The target was a lipoprotein from Dyadobacter.

Target sequence: MKAQKLPLLISLLLVAGSNACEPGPGRKDINCTEEFRTVGVKISGEPLSDYYTIRLSTSDTIRAKPGIEPSSGWYWILDDSYKELLKNRKEVFRFIGKRGNATVVDEEYLIEADHCHINKVSGKDEI

Starting nanobody, numbered sequentially along the chain: QVQLQESGGGLVQAGDSLRLSCAASGRNFSLYYYGWFRQAPGKEREFVAASYDGTHYADSVKGRFTISRNNAKNTVYLQMNSLKPEDTAVYYCVAGPIAGDVDVSDPSEYDYWGQGTQVTVSS

The two are predicted to dock like this:
Amino acid sequence: MKAQKLPLLISLLLVAGSNACEPGPGRKDINCTEEFRTVGVKISGEPLSDYYTIRLSTSDTIRAKPGIEPSSGWYWILDDSYKELLKNRKEVFRFIGKRGNATVVDEEYLIEADHCHINKVSGKDEI
Amino acid sequence: QVQLQESGGGLVQAGDSLRLSCAASGRNFSLYYYGWFRQAPGKEREFVAASYDGTHYADSVKGRFTISRNNAKNTVYLQMNSLKPEDTAVYYCVAGPIAGDVDVSDPSEYDYWGQGTQVTVSS
């Protein structure tokens, strides 16, 4: 709870081959996986012409950063860059997908974050 | 676009009980928090109760009113016991999407409001 820290890859020389130990006596560190977790949805049919996520609590529109492109019908909703925003809480996000001027996907996702990663609590994997 | 439709209002005598219902539609019921506000003639809207991370009540109604819901029917209820003339008001069902820290007593936290149902308590 308190003075924390911390990945434990550090005690390597003395505990090579085995990574047990630390003193956190009254404290135990939680190590996170190194993955950069992403929540997305697979959309069947023709590609969406536009897509974005709305954070409903603020009405903010959220878009994937340049370089994140749909692949094989999979579309980005949110990723671990929002981990600190959502730490120890959960919020509803709305995914909008368009073909031309028509909204063809309008789905809500409940997303939370723990200390390490965002997680989808509910919402469709495929549409 | 959550649609909220209240029912169950009416004229009752002091000391009576009344149960309000609010049917919610348009979005996934489980992704929203719900509450009740009321507005008496000439007064501001006042928080009554909310169902989000437990139940929450205004001091003036604690012990007399109970908020509950039936997820299978997409319905929120306000059970009002020991009614007083001071409870006379239009009662609004309200909803907002689940979020982090929410002040359930703040009307700006609720994106969706029903049309209201009148409750009149005569002495």

All structures and binding effects described here were predicted from computer-generated models, and none was measured.

Trial 1 introduced Leu31→His in the binder's CDR1, and the modelled interface improved. Leucine had rested against the target's Val92, Glu108 and Leu110. Histidine kept those contacts, reached the target's Ser122, and formed hydrogen bonds to both Glu108 and Ser122. This patch mixes hydrophobic and polar side chains, so it probably suited a ring that could both cover a surface and pair with polar groups. The variant became the running best.

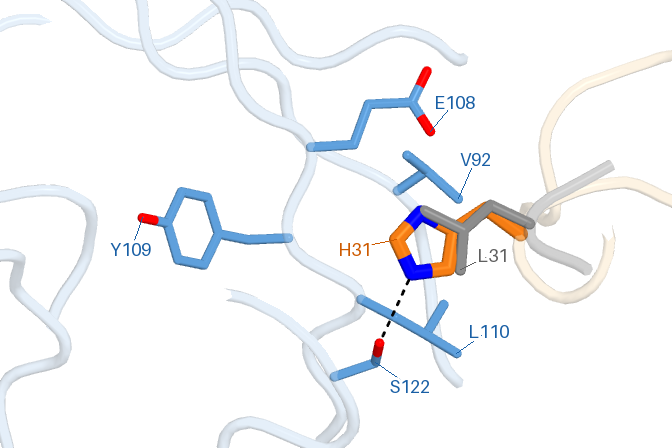
Binder Leu31→His, with the old side chain in gray, the new one in orange, and target residues Val92, Glu108, Tyr109, Leu110 and Ser122 in blue. Only one of the repeated predictions is pictured each time, with dashes for its possible hydrogen bonds; some don't hold up in repeat predictions, and the text doesn't count them.

With Asp101→Asn in CDR3, tested in trial 2, the modelled interface deteriorated. Aspartate had formed a salt bridge with the target's Arg89, whereas asparagine, similar in size but uncharged, only brushed it. Loss of the charge pair was the likely cost in this pose, and Asp101 was retained.

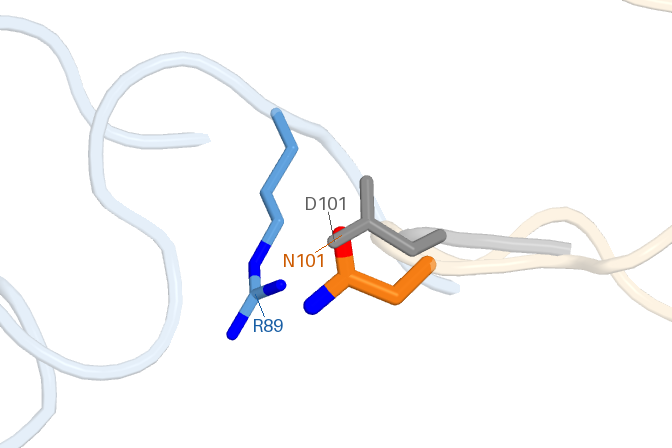
Binder Asp101→Asn beside the target's Arg89.

Trial 3 combined Asn28→Arg in CDR1 with Gly54→Ser in CDR2 and left the modelled interface essentially unchanged. Like the asparagine before it, Arg28 only grazed the target's Glu108 and Ser122, forming no salt bridge despite the nearby acid. Binder position 54 had no stable target contact as either glycine or serine. Neither mutation was carried forward from this trial.

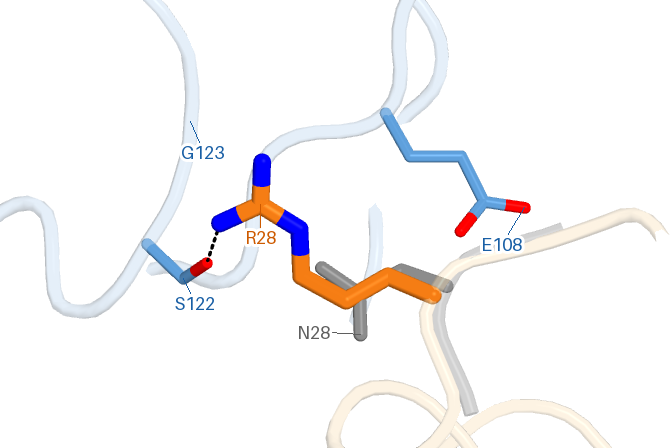
Binder Asn28→Arg near the target's Glu108, Ser122 and Gly123.

In trial 4, Gly54→Ser was paired with Gly96→Ile in CDR3, and the modelled interface improved. Neither position made steady contact with the target before or after, but the binder shifted its pose and its Asp53 gained a salt bridge to the target's Lys90. Replacing flexible glycine with a branched residue restricts the backbone, so Ile96 may have acted through the shape of CDR3. Ser54 had brought no evident benefit in trial 3, although neither mutation was tested alone. Both entered the running best.

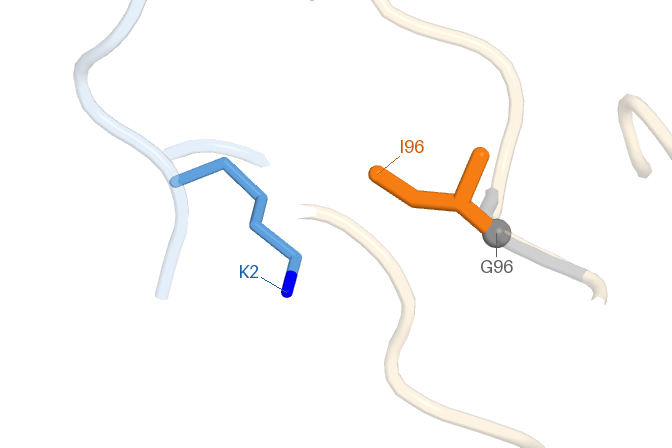
Binder Gly96→Ile near the target's Lys2, with the old binder laid onto the new pose.

Ser108→Tyr in the binder's CDR3, the mutation of trial 5, made no appreciable difference to the modelled interface. Neither the small serine nor the large aromatic ring found a lasting partner on the target. The position appeared to tolerate bulk without profiting from it, and serine stayed.

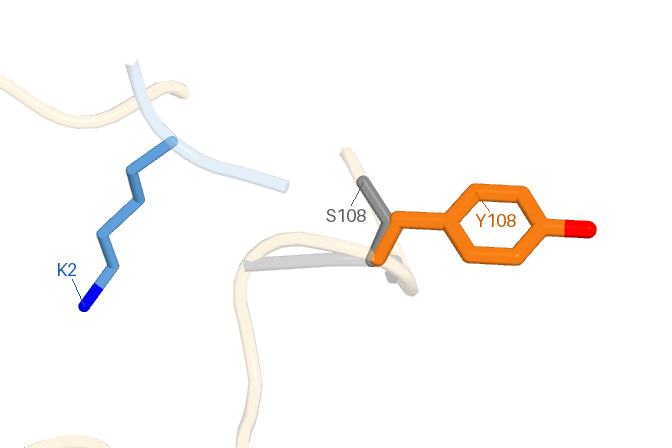
Binder Ser108→Tyr with the target's Lys2.

Trial 6 brought together Ser54→Tyr in CDR2 and Tyr110→Ser in CDR3. The modelled interface deteriorated sharply. Neither original residue had been in steady contact with the target, yet the variant could no longer be placed on it with confidence, so direct contacts did not explain the result. Added bulk in CDR2 or the loss of an aromatic ring from CDR3 could have disturbed the binder's loops. The pair was discarded.

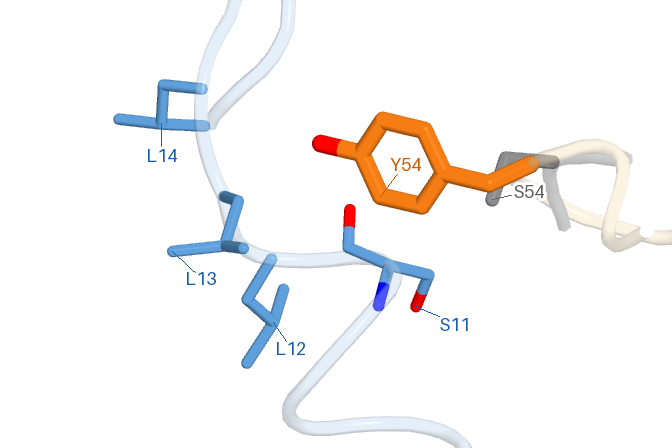
Binder Ser54→Tyr with the target's Ser11, Leu12, Leu13 and Leu14, the variant laid onto the earlier design's pose.

Trial 7 repeated Asp101→Asn, now in a binder carrying Ser54 and Ile96, and the modelled interface held about level. As in trial 2, the salt bridge with the target's Arg89 gave way to a glancing contact. Its value therefore seemed to depend on context, and the shifted pose, with binder Asp53 paired to target Lys90, may have made it dispensable. The running best kept Asp101.

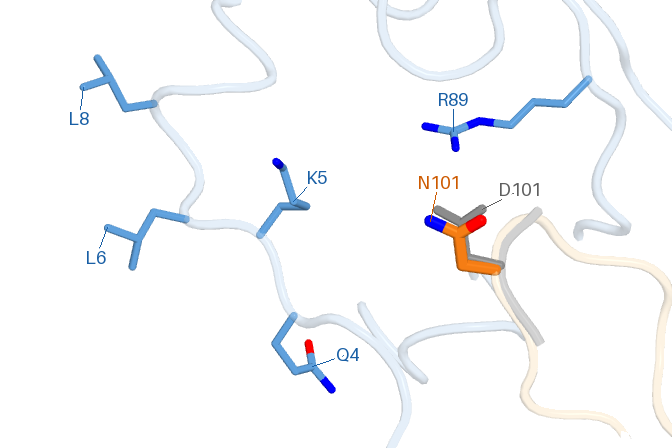
Binder Asp101→Asn with the target's Gln4, Lys5, Leu6, Leu8 and Arg89.

When trial 8 applied His31→Asn in CDR1 and Glu109→Tyr in CDR3, the modelled interface deteriorated markedly. The smaller Asn31 still touched the target's Val92 and hydrogen-bonded to its Glu108, but lost the rest of histidine's packing and the bond to Ser122. The binder's Glu109 had lain against the target's Lys2, whereas the tyrosine made no stable contact. The pose also moved, and binder Arg27 lost its hydrogen bond to the backbone of target Asp106. Either mutation could have contributed, and neither was kept.

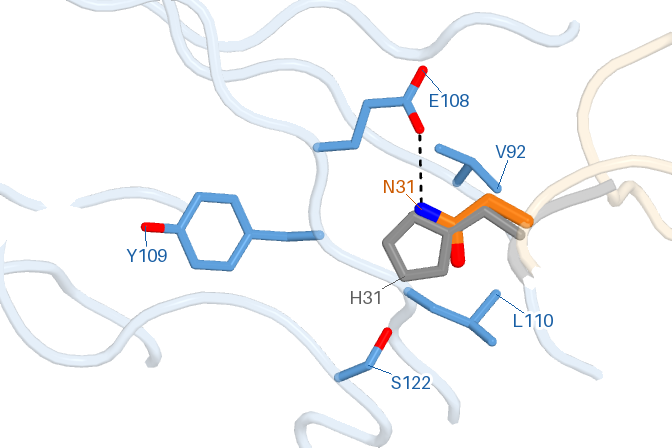
Binder His31→Asn among the target's Val92, Glu108, Tyr109, Leu110 and Ser122.

Trial 9 made the CDR1 mutations Arg27→Lys and Ser30→Arg, and a large deterioration of the modelled interface followed. Although close to the target's like-charged Arg94, Arg27 had formed salt bridges with target Asp106 and Glu108, lain along Glu108 and hydrogen-bonded to the Asp106 backbone. Lysine exchanged this network for a salt bridge with target Glu107. Arg30, like serine, only skimmed target Leu110, and in the shifted pose binder His31 gained contact with target Tyr109. Lysine's compact amino group probably could not span the partners reached by arginine's broad guanidinium, though its effect was not isolated. The running best stood.

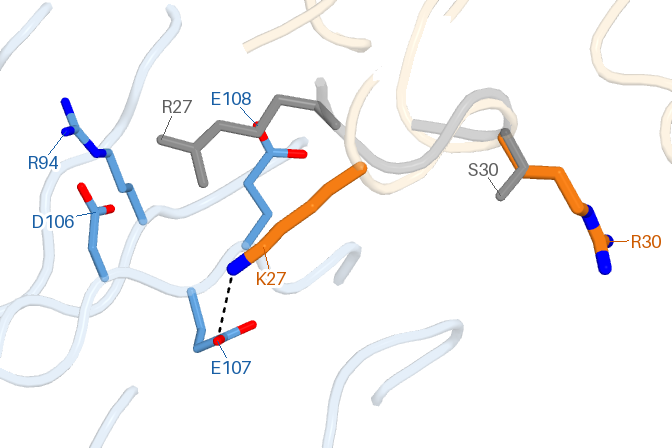
Binder Arg27→Lys and Ser30→Arg with the target's Arg94, Asp106, Glu107 and Glu108.

In trial 10, the binder's Tyr110→Ile was tested alone, and the modelled interface deteriorated severely. The tyrosine had no steady target contact, but replacing it left no reliable binding pose. Together with trial 6, this suggested a structural role, perhaps in supporting CDR3, that neither a small polar residue nor a branched hydrophobic one could fill. Tyr110 was retained.

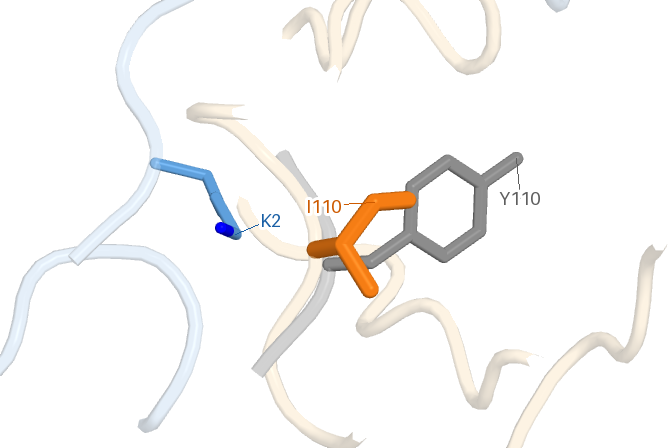
Binder Tyr110→Ile with the target's Lys2, the variant superimposed on the earlier design's pose.

Ser30→Arg in CDR1 and Ser54→Asp in CDR2 made up trial 11, after which the modelled interface was much as before in quality. The pose moved, but binder position 30 still made only fleeting contact with the target's Leu110, and position 54 had no regular partner. Neither new charge formed a salt bridge with the target, and both serines stayed. The apparent tolerance of Arg30 pointed further toward Lys27 as the difficulty in trial 9.

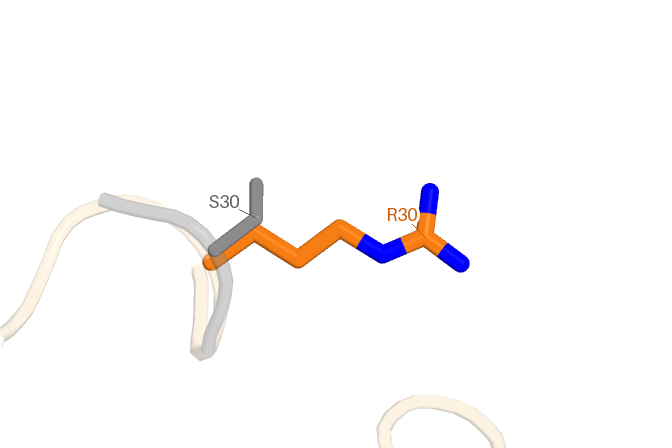
Binder Ser30→Arg, with no target residue close enough to be drawn.

Trial 12 joined Asn28→Pro in CDR1 to Tyr52→Asp in CDR2, and the modelled interface improved. Where asparagine had scarcely reached the target's Glu108, proline settled against it. The pose shifted, and binder His31 added contact with target Tyr109. Proline's ring constrains the backbone and may have steadied CDR1 in a suitable shape. Binder position 52 had no stable target contact in either form, but an indirect contribution could not be excluded. Both mutations passed into the running best.

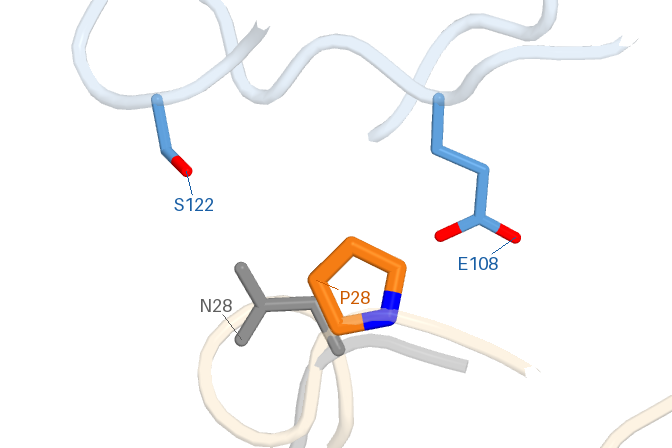
Binder Asn28→Pro beside the target's Glu108 and Ser122.

With Arg27→Glu in CDR1 and Ile98→Thr in CDR3, in trial 13, the modelled interface deteriorated greatly. No dependable pose emerged, leaving only the former contacts to interpret. Glu27 would have brought a negative charge toward the target's acidic Asp106 and Glu108. Ile98 had nestled against target Lys90 and Leu110 while its backbone hydrogen-bonded to that of target Val92. Threonine could in principle keep the backbone bond, but offers less hydrophobic surface. Both mutations were plausible liabilities, and both were dropped.

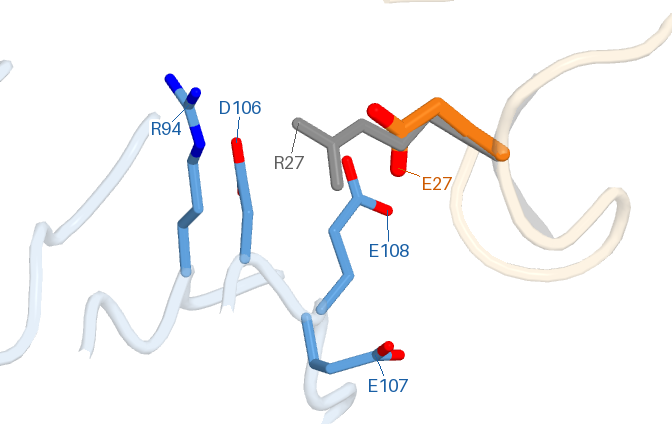
Binder Arg27→Glu with the target's Arg94, Asp106, Glu107 and Glu108, the variant laid onto the earlier design's pose.

Trial 14 tested His31→Tyr in CDR1 with Asp53→Glu in CDR2. The modelled interface deteriorated substantially. Tyrosine covered the same target residues as histidine and hydrogen-bonded to Ser122 and to the backbone of Ser122 and Gly123, but it lacked the bond to Glu108. Binder Pro28 also lost its packing against that glutamate. Meanwhile Glu53, with the same charge as aspartate on a longer side chain, gave up the salt bridge to target Lys90. Precise reach seemed to matter more than chemical resemblance, although the two effects could not be separated. Neither mutation was adopted.

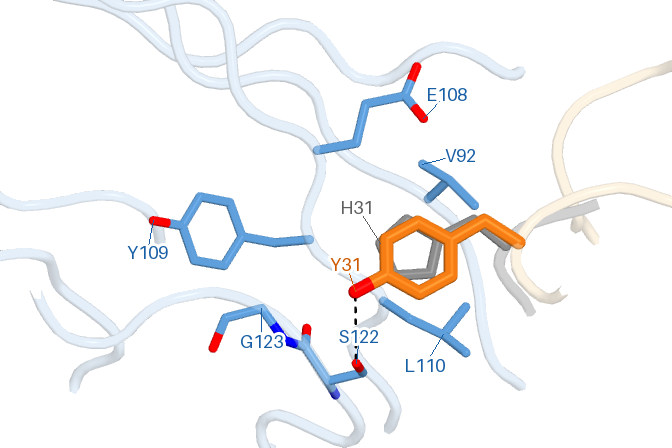
Binder His31→Tyr among the target's Val92, Glu108, Tyr109, Leu110, Ser122 and Gly123.

In trial 15, Tyr32→Asn in CDR1 accompanied Pro97→Asp in CDR3, and the modelled interface deteriorated steeply. The variant's placement on the target was uncertain. Tyr32 had both leaned on and hydrogen-bonded to the target's Glu108, while Pro97 had sat against its Leu56 and Val92. Asparagine may have been too short to replace tyrosine, and aspartate would have set a charge against hydrophobic side chains while freeing the loop's backbone. The running best was unchanged.

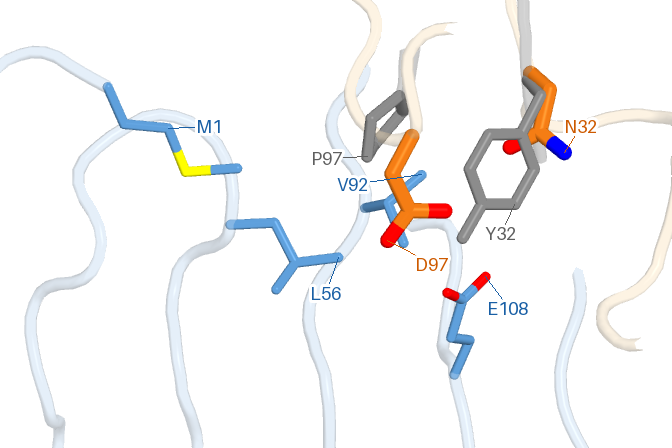
Binder Pro97→Asp and Tyr32→Asn with the target's Met1, Leu56, Val92 and Glu108, the variant overlaid on the earlier design's pose.

Trial 16 coupled Asp53→Gly in CDR2 with Pro97→Glu in CDR3, and the result was a severe deterioration of the modelled interface. Again no pose could be trusted. Glycine removed the carboxylate that had paired with the target's Lys90, and glutamate put an acid where proline had met target Leu56 and Val92. This agreed with trial 15 in suggesting that the patch disfavored negative charge, though each trial included another mutation. The variant was set aside.

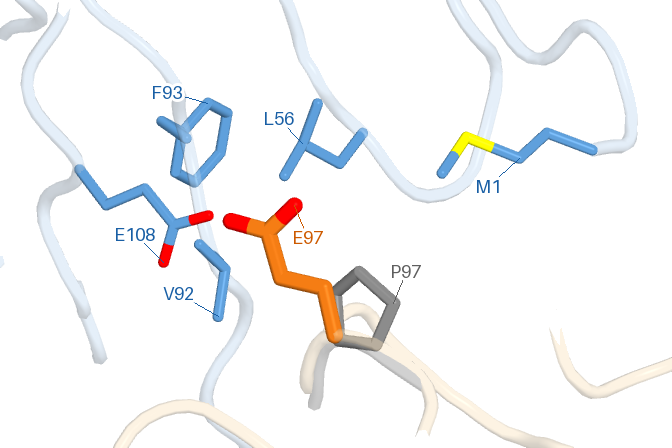
Binder Pro97→Glu with the target's Met1, Leu56, Val92, Phe93 and Glu108, the variant laid onto the earlier design's pose.

Trial 17 restored two starting residues through His31→Leu and Ile96→Gly, and the modelled interface deteriorated heavily. The binder had no well-defined position on the target. Leucine could not supply histidine's hydrogen bonds to target Glu108 and Ser122, and glycine may have loosened CDR3, even though Ile96 had no steady target contact. The result was consistent with trials 1 and 4 but did not show which reversal cost more. His31 and Ile96 remained.

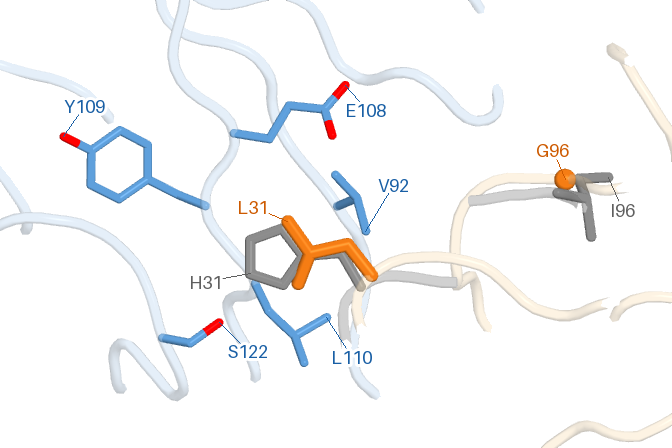
Binder His31→Leu and Ile96→Gly with the target's Val92, Glu108, Tyr109, Leu110 and Ser122.

The best design overall was that of trial 12, carrying Asn28→Pro, Leu31→His, Tyr52→Asp, Gly54→Ser and Gly96→Ile. Its modelled interface was greatly improved over the starting one and was predicted with confidence.

Final sequence: QVQLQESGGGLVQAGDSLRLSCAASGRPFSHYYYGWFRQAPGKEREFVAASDDSTHYADSVKGRFTISRNNAKNTVYLQMNSLKPEDTAVYYCVAIPIAGDVDVSDPSEYDYWGQGTQVTVSS

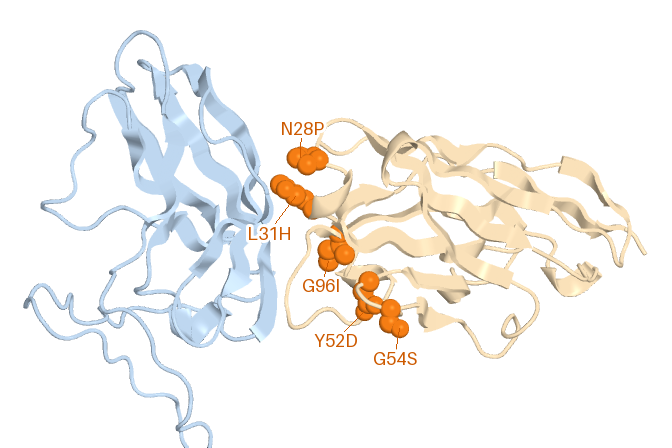
The whole final complex, with the target in pale blue, the binder in pale orange, and side chains that differ from the start as orange spheres.

The predictions favored a binder whose CDR1 gathered around the target's Glu108. Arginine at binder position 27 bridged it and target Asp106, proline at 28 lay against it, and tyrosine at 32 supplied both packing and a hydrogen bond. Histidine at 31 linked target Glu108 and Ser122 while covering Val92, Tyr109 and Leu110. In CDR3, the favored side chains were nonpolar: Pro97 against target Leu56 and Val92, Ile98 against Lys90 and Leu110 with a backbone bond to Val92, and Ala99 against Glu91. In CDR2, the short acid Asp53 paired with target Lys90, whereas the pairing of binder Asp101 with target Arg89 mattered only in an early design.

Away from the direct contacts, the predictions favored keeping the binder's Tyr110 and probably Ile96, and showed no gain from the charge or bulk added at positions 30, 54 and 108. They disfavored variants that replaced Arg27, changed the size of His31 or Asp53, trimmed Tyr32 or Ile98, or put an acid at position 97, with the caution that these warnings came from paired mutations.